The target is a DUF2288 domain-containing protein from Pseudomonadota, possibly one domain of a longer chain: MSVDTAGLKGKESMEEEKAKILGETAQIPWKDLQPWFAKGAVVNVSPELNLVDVAYALSIDDKERFERWTDENTVGAVTDAQALEWFDSNASLWAVVVRPWILVQVPAVE

The starting binder is a nanobody (VHH): QVQLQESGGGLVQPGGSLRLSCAASGTTSIIKLMGWYRQAPGKERELVASINNQGLSVYAESVEGRFTISRDNVKNTLYLQMNSLKPEDTAMYYCRDYDSGSWGQGTQVTVSS

The predicted pose of the binder on its target:
């Protein structure tokens, strides 16, 4: 039986998938994410990273990049302190679903 | 039917700047996802940057930090600010409306020493 290799995914395919993820990404009030936060399903992405790049890496199960980001503390679970701060400030965050997770990121202030 | 018209291309020296515009017409709805692509002679068309209707963007690695994509939802206009231009940025630049799949006709950017 012939097996399709992992090398079939090209740069154009990656960019098309990132554009799809970008189109599914929206700003969501933090208060609307509370049920998923309670389940531990919400993942914070540091402003140092591009949210869509992280979502793409997760969608293709890139364990090495994800382990590196968690080791660097640039990707991780939302803390109770952060959740409280976002609740009190009525924050809206970038959000995108990569099942079973919701990835969030604070919008840039400029 | 959505129609896209690019402008702002030209000849510039390395290190220079240009700002591209893409005016969308033929729709009253805010386009959810738009982007800039480019095609150099003998190469395949490649994504430069995309932006959604709320302003989140992605960039190709080769332009990150030098180019900025933006949009004006009231005018239905897409922009690309290109700074620190290099000869390898020479290409025909195309605007894309992902919602309709439409492309503009392109605007030429030439970076020459």
């Amino acid at each position: 039986m012939s097996v399709d290799t992992a090398g079939l995914k090209g740069k154009e395919s990656m960019e098309e998938e990132k554009a799809k993820i970008l189109g599914e990404t929206a700003q969501i009030p933090w208060k609307d994410l509370q049920p998923w936060f309670a389940k531990g399903a919400v993942v914070n992405v540091s402003p140092e990273l591009n949210l869509v790049d992280v979502a793409y890496a997760l969608s293709i199960d890139d364990k090495e990049r994800f382990e590196r980001w968690t080791d660097e503390n640039t990707v991780g679970a939302v803390t109770d302190a952060q959740a409280l701060e976002w609740f009190d400030s009525n924050a809206s965050l970038w959000a995108v679903v990569v099942r079973p997770w919701i990835l969030v990121q604070v919008p840039a202030v400029e | 039917q959505v129609q896209l018209q690019e402008s702002g291309g030209g000849l510039v020296q390395p290190g220079g700047s240009l700002r591209l515009s893409c005016a969308a017409s033929g729709t009253t709805s805010i386009i959810k996802l738009m982007g800039w692509y480019r095609q150099a002679p003998g190469k395949e068309r490649e994504l430069v940057a995309s932006i959604n209707n709320q302003g989140l963007s992605v960039y190709a690695e080769s332009v990150e930090g030098r180019f900025t994509i933006s949009r004006d939802n009231v005018k239905n206009t897409l922009y690309l600010q290109m700074n620190s231009l290099k000869p390898e940025d020479t290409a025909m630049y195309y605007c894309r409306d992902y919602d309709s799949g439409s492309w503009g006709q392109g605007t030429q950017v030439t970076v020459s020493s």

Residues are numbered sequentially along each chain, not by an antibody convention. The site includes a target helix carrying Glu15, Ala19, Leu22 and Gly23, together with nearby Thr25, Gln27, Val52 and Trp94. The binder meets it with Leu33 of CDR1, Tyr98 of CDR3, framework Leu47, and Asn52, Gln54, Leu56 and Val58 of CDR2. All structures and binding outcomes described here are computational predictions, not experimental measurements.

The first candidate carries L56D in CDR2 and ranks worse than the starting design. The binder's Leu56 lies against target Leu22, Thr25 and Trp94, whereas the aspartate variant has no reliably modelled binding mode. A carboxylate is costly to remove from water, and this largely nonpolar patch probably offers little in return.

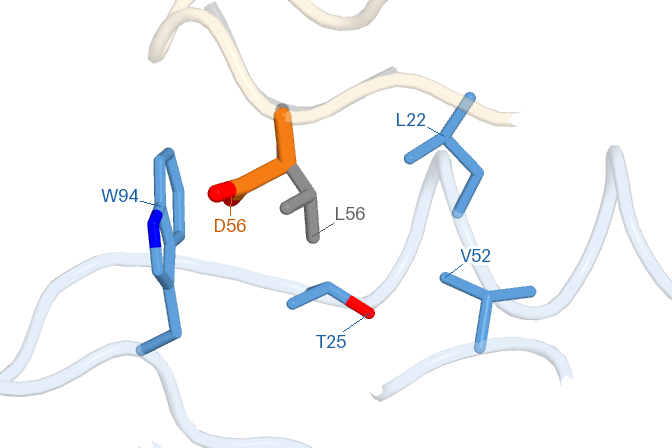
L56D laid onto the earlier design's pose, with the old side chain gray, the new one orange, and target Leu22, Thr25, Val52 and Trp94 blue. These views use one predicted model apiece and draw its polar contacts as dashes; the discussion ignores those that don't recur across predictions.

The CDR1 replacement L33M is disfavored by the calculation. Leucine contacts Ala19, Leu22 and Gly23 of the target, but with methionine the binder's placement becomes uncertain. Both side chains are hydrophobic, so the greater length and flexibility of methionine may be what suits this surface poorly.

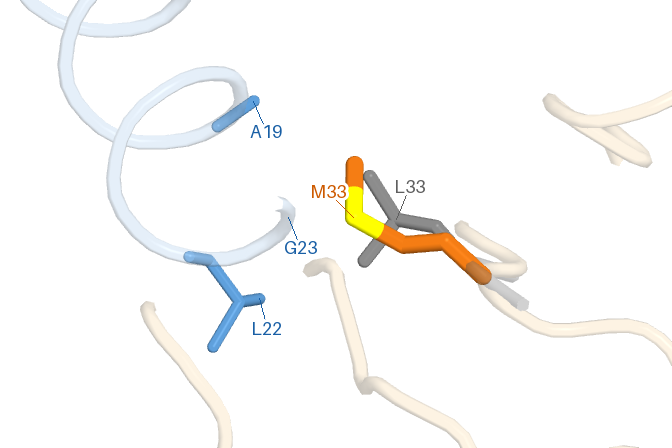
L33M beside target Ala19, Leu22 and Gly23.

G55V, in CDR2, is computed to be unfavorable. The glycine only grazes target Trp94, and no dependable complex emerges with valine. So slight a contact explains little, but valine branches at its beta carbon, next to the backbone, and may restrict a conformation that the loop needs.

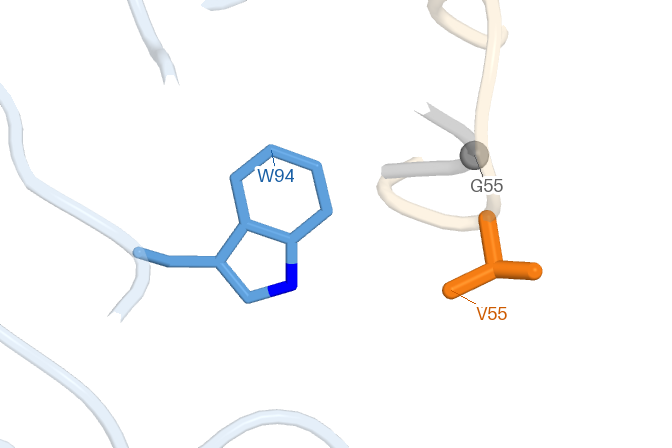
G55V near target Trp94.

With N52L, also in CDR2, the binder is predicted to bind more weakly. Its Asn52 rests against target Leu22 and hydrogen bonds to the backbone of Leu22 and Thr25. Leucine has a similar size but no polar group to make those bonds, which may be why the model cannot place this variant with confidence.

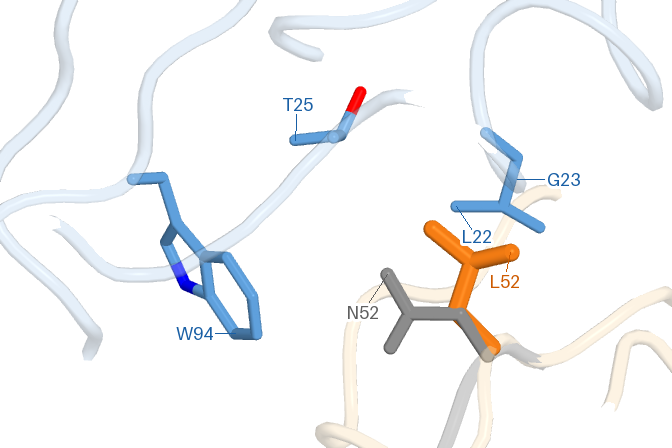
N52L laid onto the earlier pose, with target Leu22, Gly23, Thr25 and Trp94.

L56G leaves the ranking essentially unchanged and is not kept. Glycine gives up the leucine's packing and only brushes target Leu22 and Trp94. Elsewhere, one pairing of like charges is traded for another: binder Glu44 leaves target Glu12, while binder Glu64 approaches target Asp53. Leu56 thus seems to contribute little, suggesting that aspartate introduces a penalty of its own.

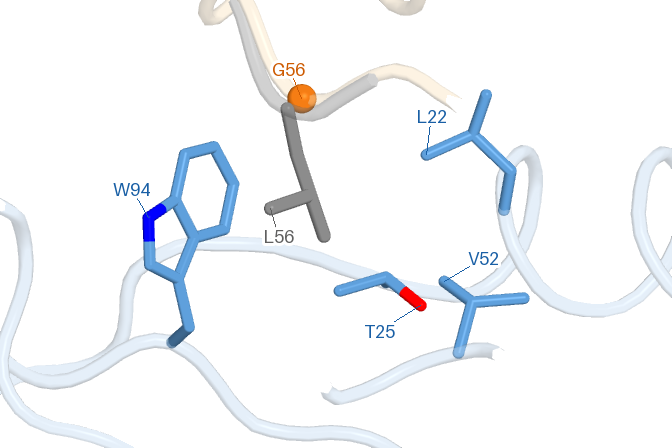
L56G with target Leu22, Thr25, Val52 and Trp94.

Shortening a CDR2 side chain by Q54N gives a candidate that ranks worse. The binder's Gln54 contacts target Gln27 and Trp94 and hydrogen bonds to the Gln27 backbone. Asparagine yields no well-defined complex, perhaps because its amide, one methylene closer to the main chain, cannot reach the same partner.

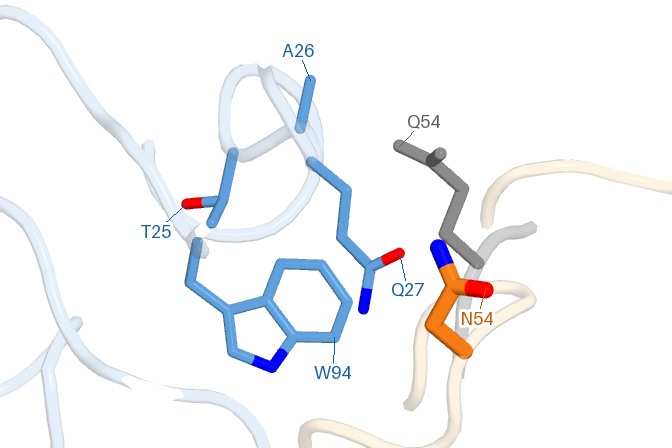
Q54N with target Thr25, Ala26, Gln27 and Trp94.

Lengthening a CDR2 side chain by V58I is favored by the calculation. Isoleucine keeps the valine's contacts with target Leu22 and Val52 and extends to Lys18 and Ala19. Binder Lys32 also gains a hydrogen bond to the backbone of target Gly23. The extra carbon plausibly fills space along the helix, and this candidate becomes the best design so far.

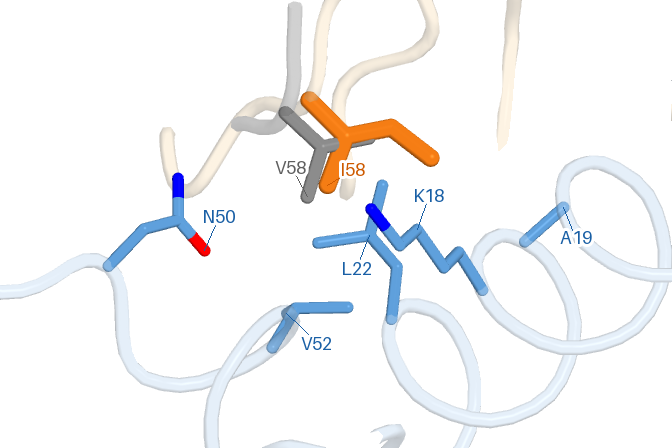
V58I with target Lys18, Ala19, Leu22, Asn50 and Val52.

On this Ile58 background, L56T ranks far worse. The leucine's contacts with target Leu22, Thr25 and Trp94 give way to an uncertain binding mode. Since glycine was tolerated, lost bulk is an unlikely explanation, and either the hydroxyl or the beta branch of threonine may be responsible.

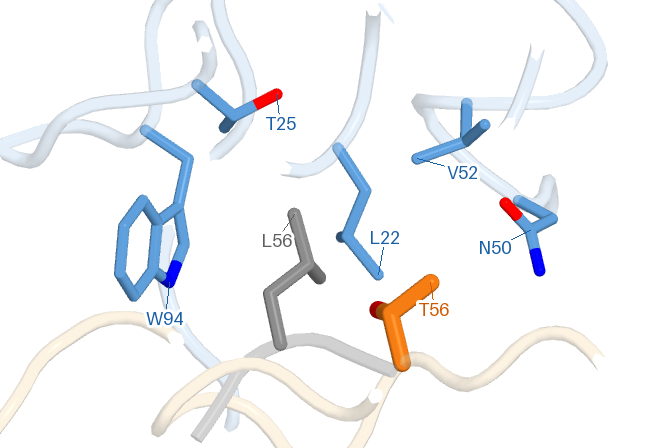
L56T with target Leu22, Thr25, Asn50, Val52 and Trp94.

The calculation strongly disfavors L56I. Isoleucine matches leucine in size and nonpolar character, yet no trustworthy model shows it taking over the contacts with target Leu22, Thr25 and Trp94. What it shares with threonine is the beta branch, which points to shape as the difficulty.

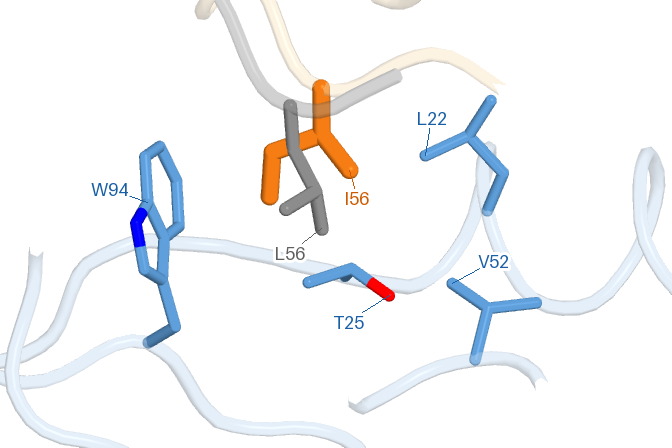
L56I with target Leu22, Thr25, Val52 and Trp94.

N52G is predicted to bind much more weakly than the best design so far. Removing the side chain removes both its contact with target Leu22 and its hydrogen bonds to the target backbone, and the binder's position is left unresolved. Together with the leucine result, this suggests that the polar group of Asn52 anchors the loop.

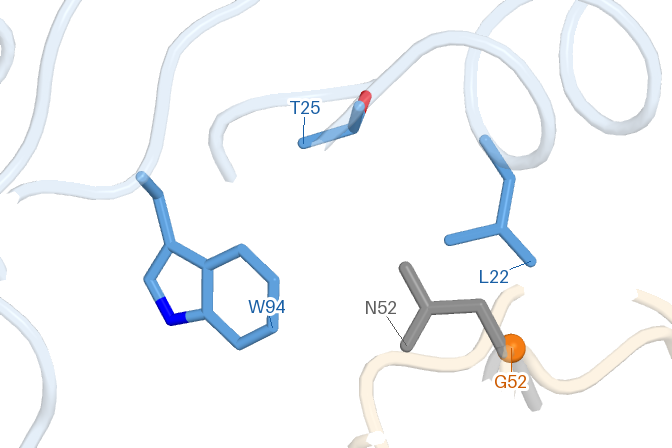
N52G with target Leu22, Thr25 and Trp94.

L56V is computed to be highly unfavorable. Where leucine meets target Leu22, Thr25 and Trp94, valine gives no convincing arrangement of the two proteins. It resembles threonine without the hydroxyl, strengthening the inference that a beta branch crowds this position or strains the loop.

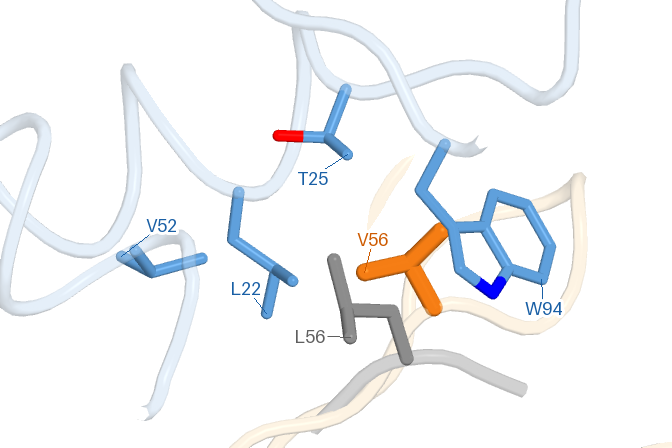
L56V with target Leu22, Thr25, Val52 and Trp94.

The candidate with S50G, at the start of CDR2, ranks far better. Serine and glycine both make only glancing contact with target Leu22, so the direct contacts do not explain the gain. Elsewhere, the backbone of binder Leu47 now hydrogen bonds to target Glu15, and that of binder Ser57 to target Asn50, although binder Glu64 comes near the like-charged target Asp53. Removing the side chain may let the surfaces settle closer together. Gly50 joins Ile58 in the best design so far.

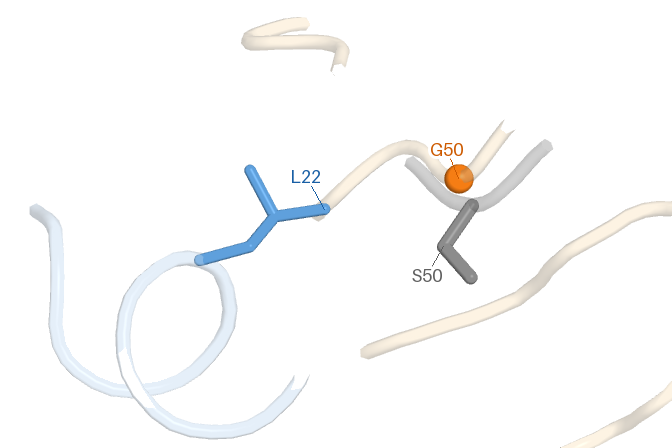
S50G beside target Leu22.

L33P is strongly disfavored by the calculation. In the best design so far, Leu33 lies against target Leu22 and Gly23, while the proline variant cannot be positioned reliably. Proline constrains the backbone and lacks an amide hydrogen, so it may distort CDR1 as well as reduce the packing.

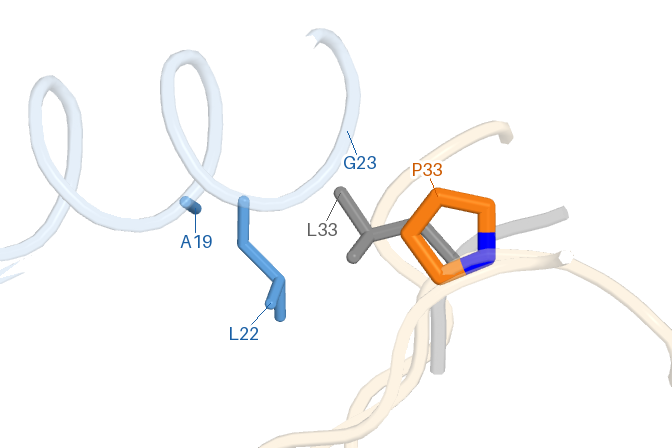
L33P with target Ala19, Leu22 and Gly23.

With L56Y, the binder is predicted to bind much more tightly. Tyrosine retains the leucine's contacts with target Leu22 and Trp94, gives up Thr25, and adds Leu51 and Val52. It also hydrogen bonds to target Gln105 and the backbone of Leu51, while binder Gln54 gains contact with target Ala26. The ring appears to cover the nonpolar patch and carry its hydroxyl to polar partners beyond, all without a beta branch. Tyr56 is carried forward with Gly50 and Ile58.

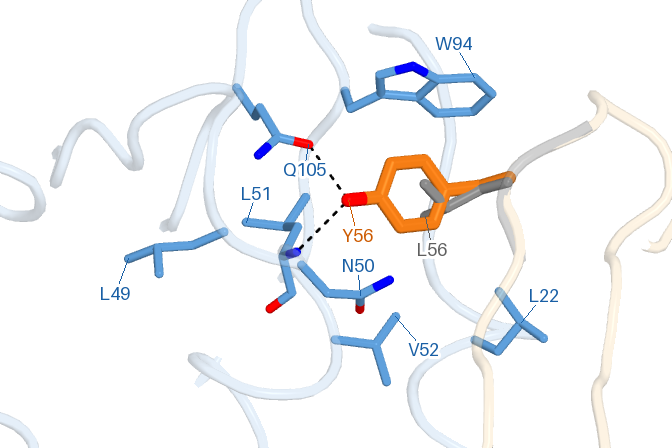
L56Y with target Leu22, Leu51, Val52, Trp94 and Gln105.

L33V is computed to be roughly neutral and is not adopted. Valine keeps the contact with target Leu22 but loses Ala19 and Gly23, while neighboring binder Lys32 now lies against Gly23, perhaps compensating. Given the methionine and proline results, the position seems to prefer a compact aliphatic side chain that leaves the backbone undisturbed.

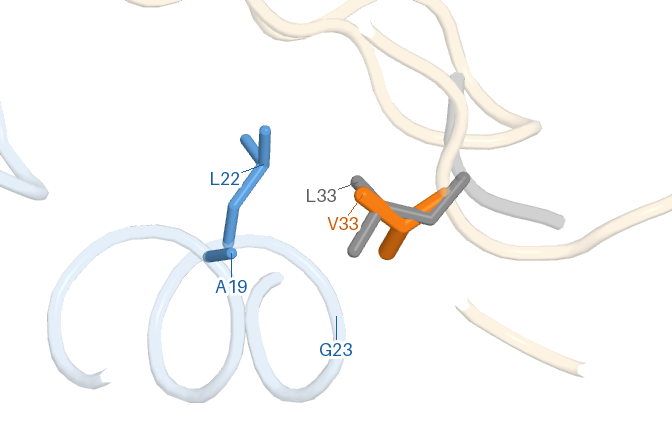
L33V with target Ala19, Leu22 and Gly23.

Y56M ranks worse than the best design so far. Methionine still contacts target Leu22, Leu51 and Trp94 and picks up Thr25, but the Val52 contact and the hydrogen bonds to Leu51 and Gln105 disappear. Binder Gln54 also loses its contact with target Ala26. An unbranched hydrophobic chain seems to fit here without supplying what the ring and hydroxyl provide.

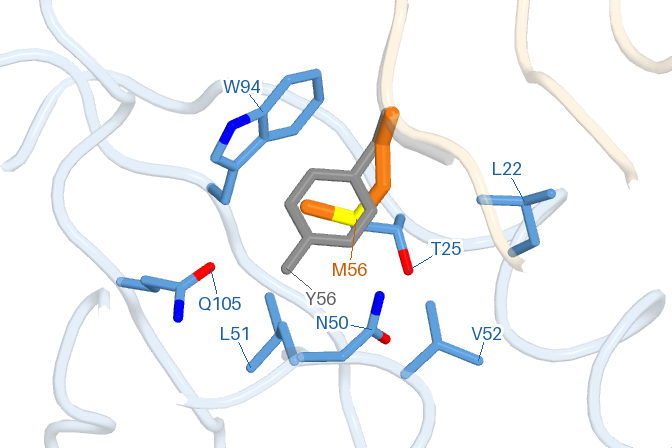
Y56M with target Leu22, Thr25, Leu51, Val52, Trp94 and Gln105.

G55D makes no appreciable difference to the ranking, and glycine is retained. The faint contact with target Trp94 is lost, and aspartate finds no consistent partner on the target. It probably faces solvent, and it adopts glycine-like turn conformations more readily than valine does, which could account for their different outcomes.

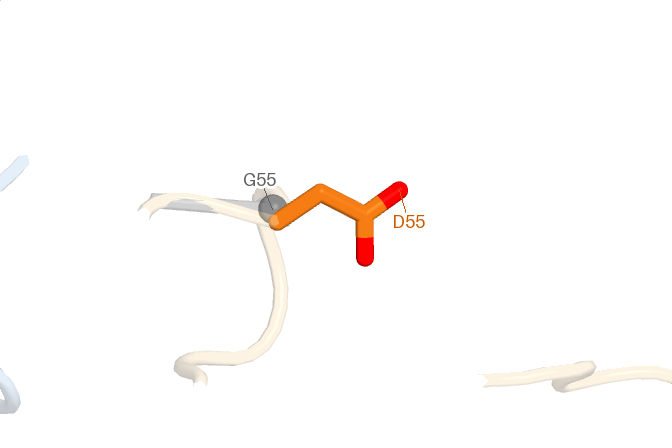
G55D, with no target residue close enough to be drawn.

The calculation ranks Y56I far worse. The tyrosine's hydrogen bonds and its packing against target Leu22, Leu51, Val52 and Trp94 are forfeited, and the complex is no longer well defined. Methionine also lacks those bonds yet keeps a binding mode, so the beta branch is again a likely contributor.

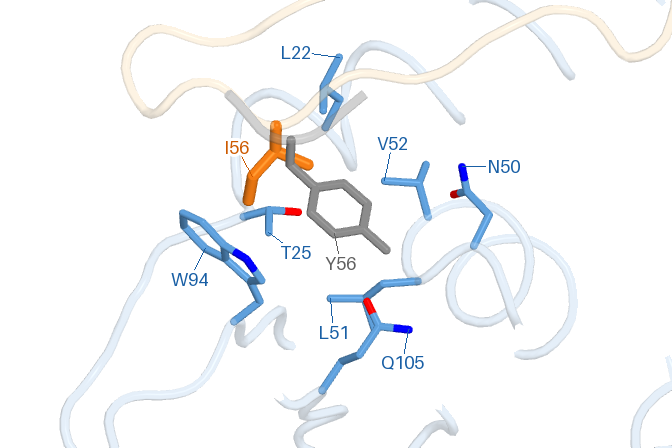
Y56I with target Leu22, Thr25, Leu51, Val52, Trp94 and Gln105.

N52D is predicted to bind far more weakly. Asparagine hydrogen bonds to the backbone of target Leu22 and Thr25, but the similarly shaped aspartate gives no credible model of the complex. A carboxylate cannot donate hydrogen bonds and would be repelled by backbone carbonyl oxygens. The leucine, glycine and aspartate results all fit a need for the donating amide of Asn52.

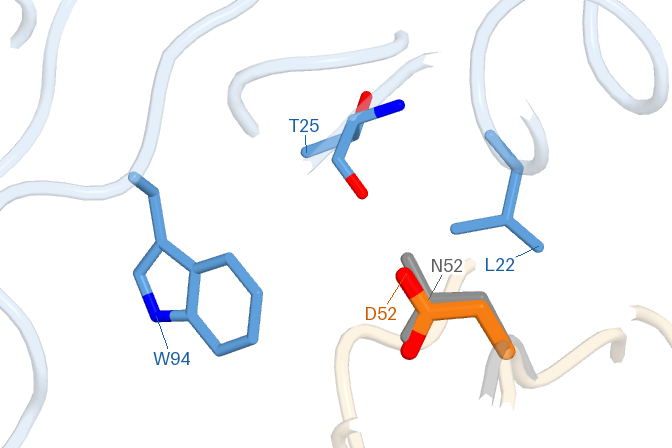
N52D laid onto the earlier pose, with target Leu22, Thr25 and Trp94.

The best design overall combines S50G, L56Y and V58I, ranks far better than the start, and has a confidently predicted interface: QVQLQESGGGLVQPGGSLRLSCAASGTTSIIKLMGWYRQAPGKERELVAGINNQGYSIYAESVEGRFTISRDNVKNTLYLQMNSLKPEDTAMYYCRDYDSGSWGQGTQVTVSS

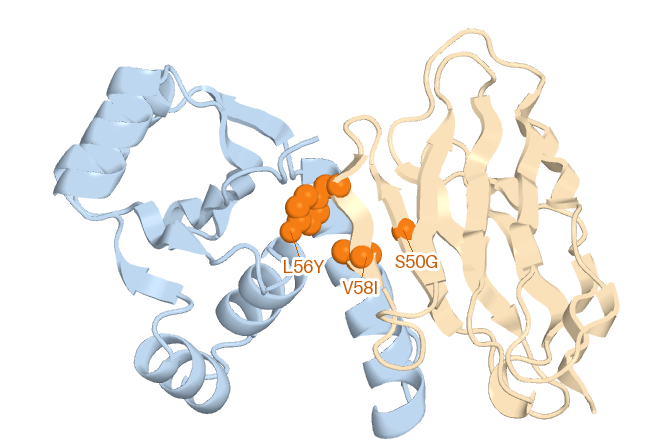
The whole final complex, with the target pale blue, the binder pale orange, and the side chains that differ from the start as orange spheres.

For this target, the predictions favor a binder whose CDR2 gathers nonpolar side chains around target Leu22 and secures them with hydrogen bonds, largely to the target backbone. In the binder, they favor asparagine at 52 for the backbone of target Leu22 and Thr25, glutamine at 54 for that of Gln27, and tyrosine at 56 to lie against Trp94 while reaching Leu51 and Gln105. Isoleucine suits position 58, between the target's Lys18, Leu22 and Val52. Glycine is preferred to serine at 50, and either leucine or valine serves at 33. The final model also has salt bridges from binder Glu46 to target Lys11 and from binder Arg96 to target Glu16, though no candidate tests their value.

The calculations disfavor beta-branched residues or aspartate at binder position 56, valine at 55, methionine or proline at 33, a shorter amide at 54, and loss of the hydrogen bond donor at 52.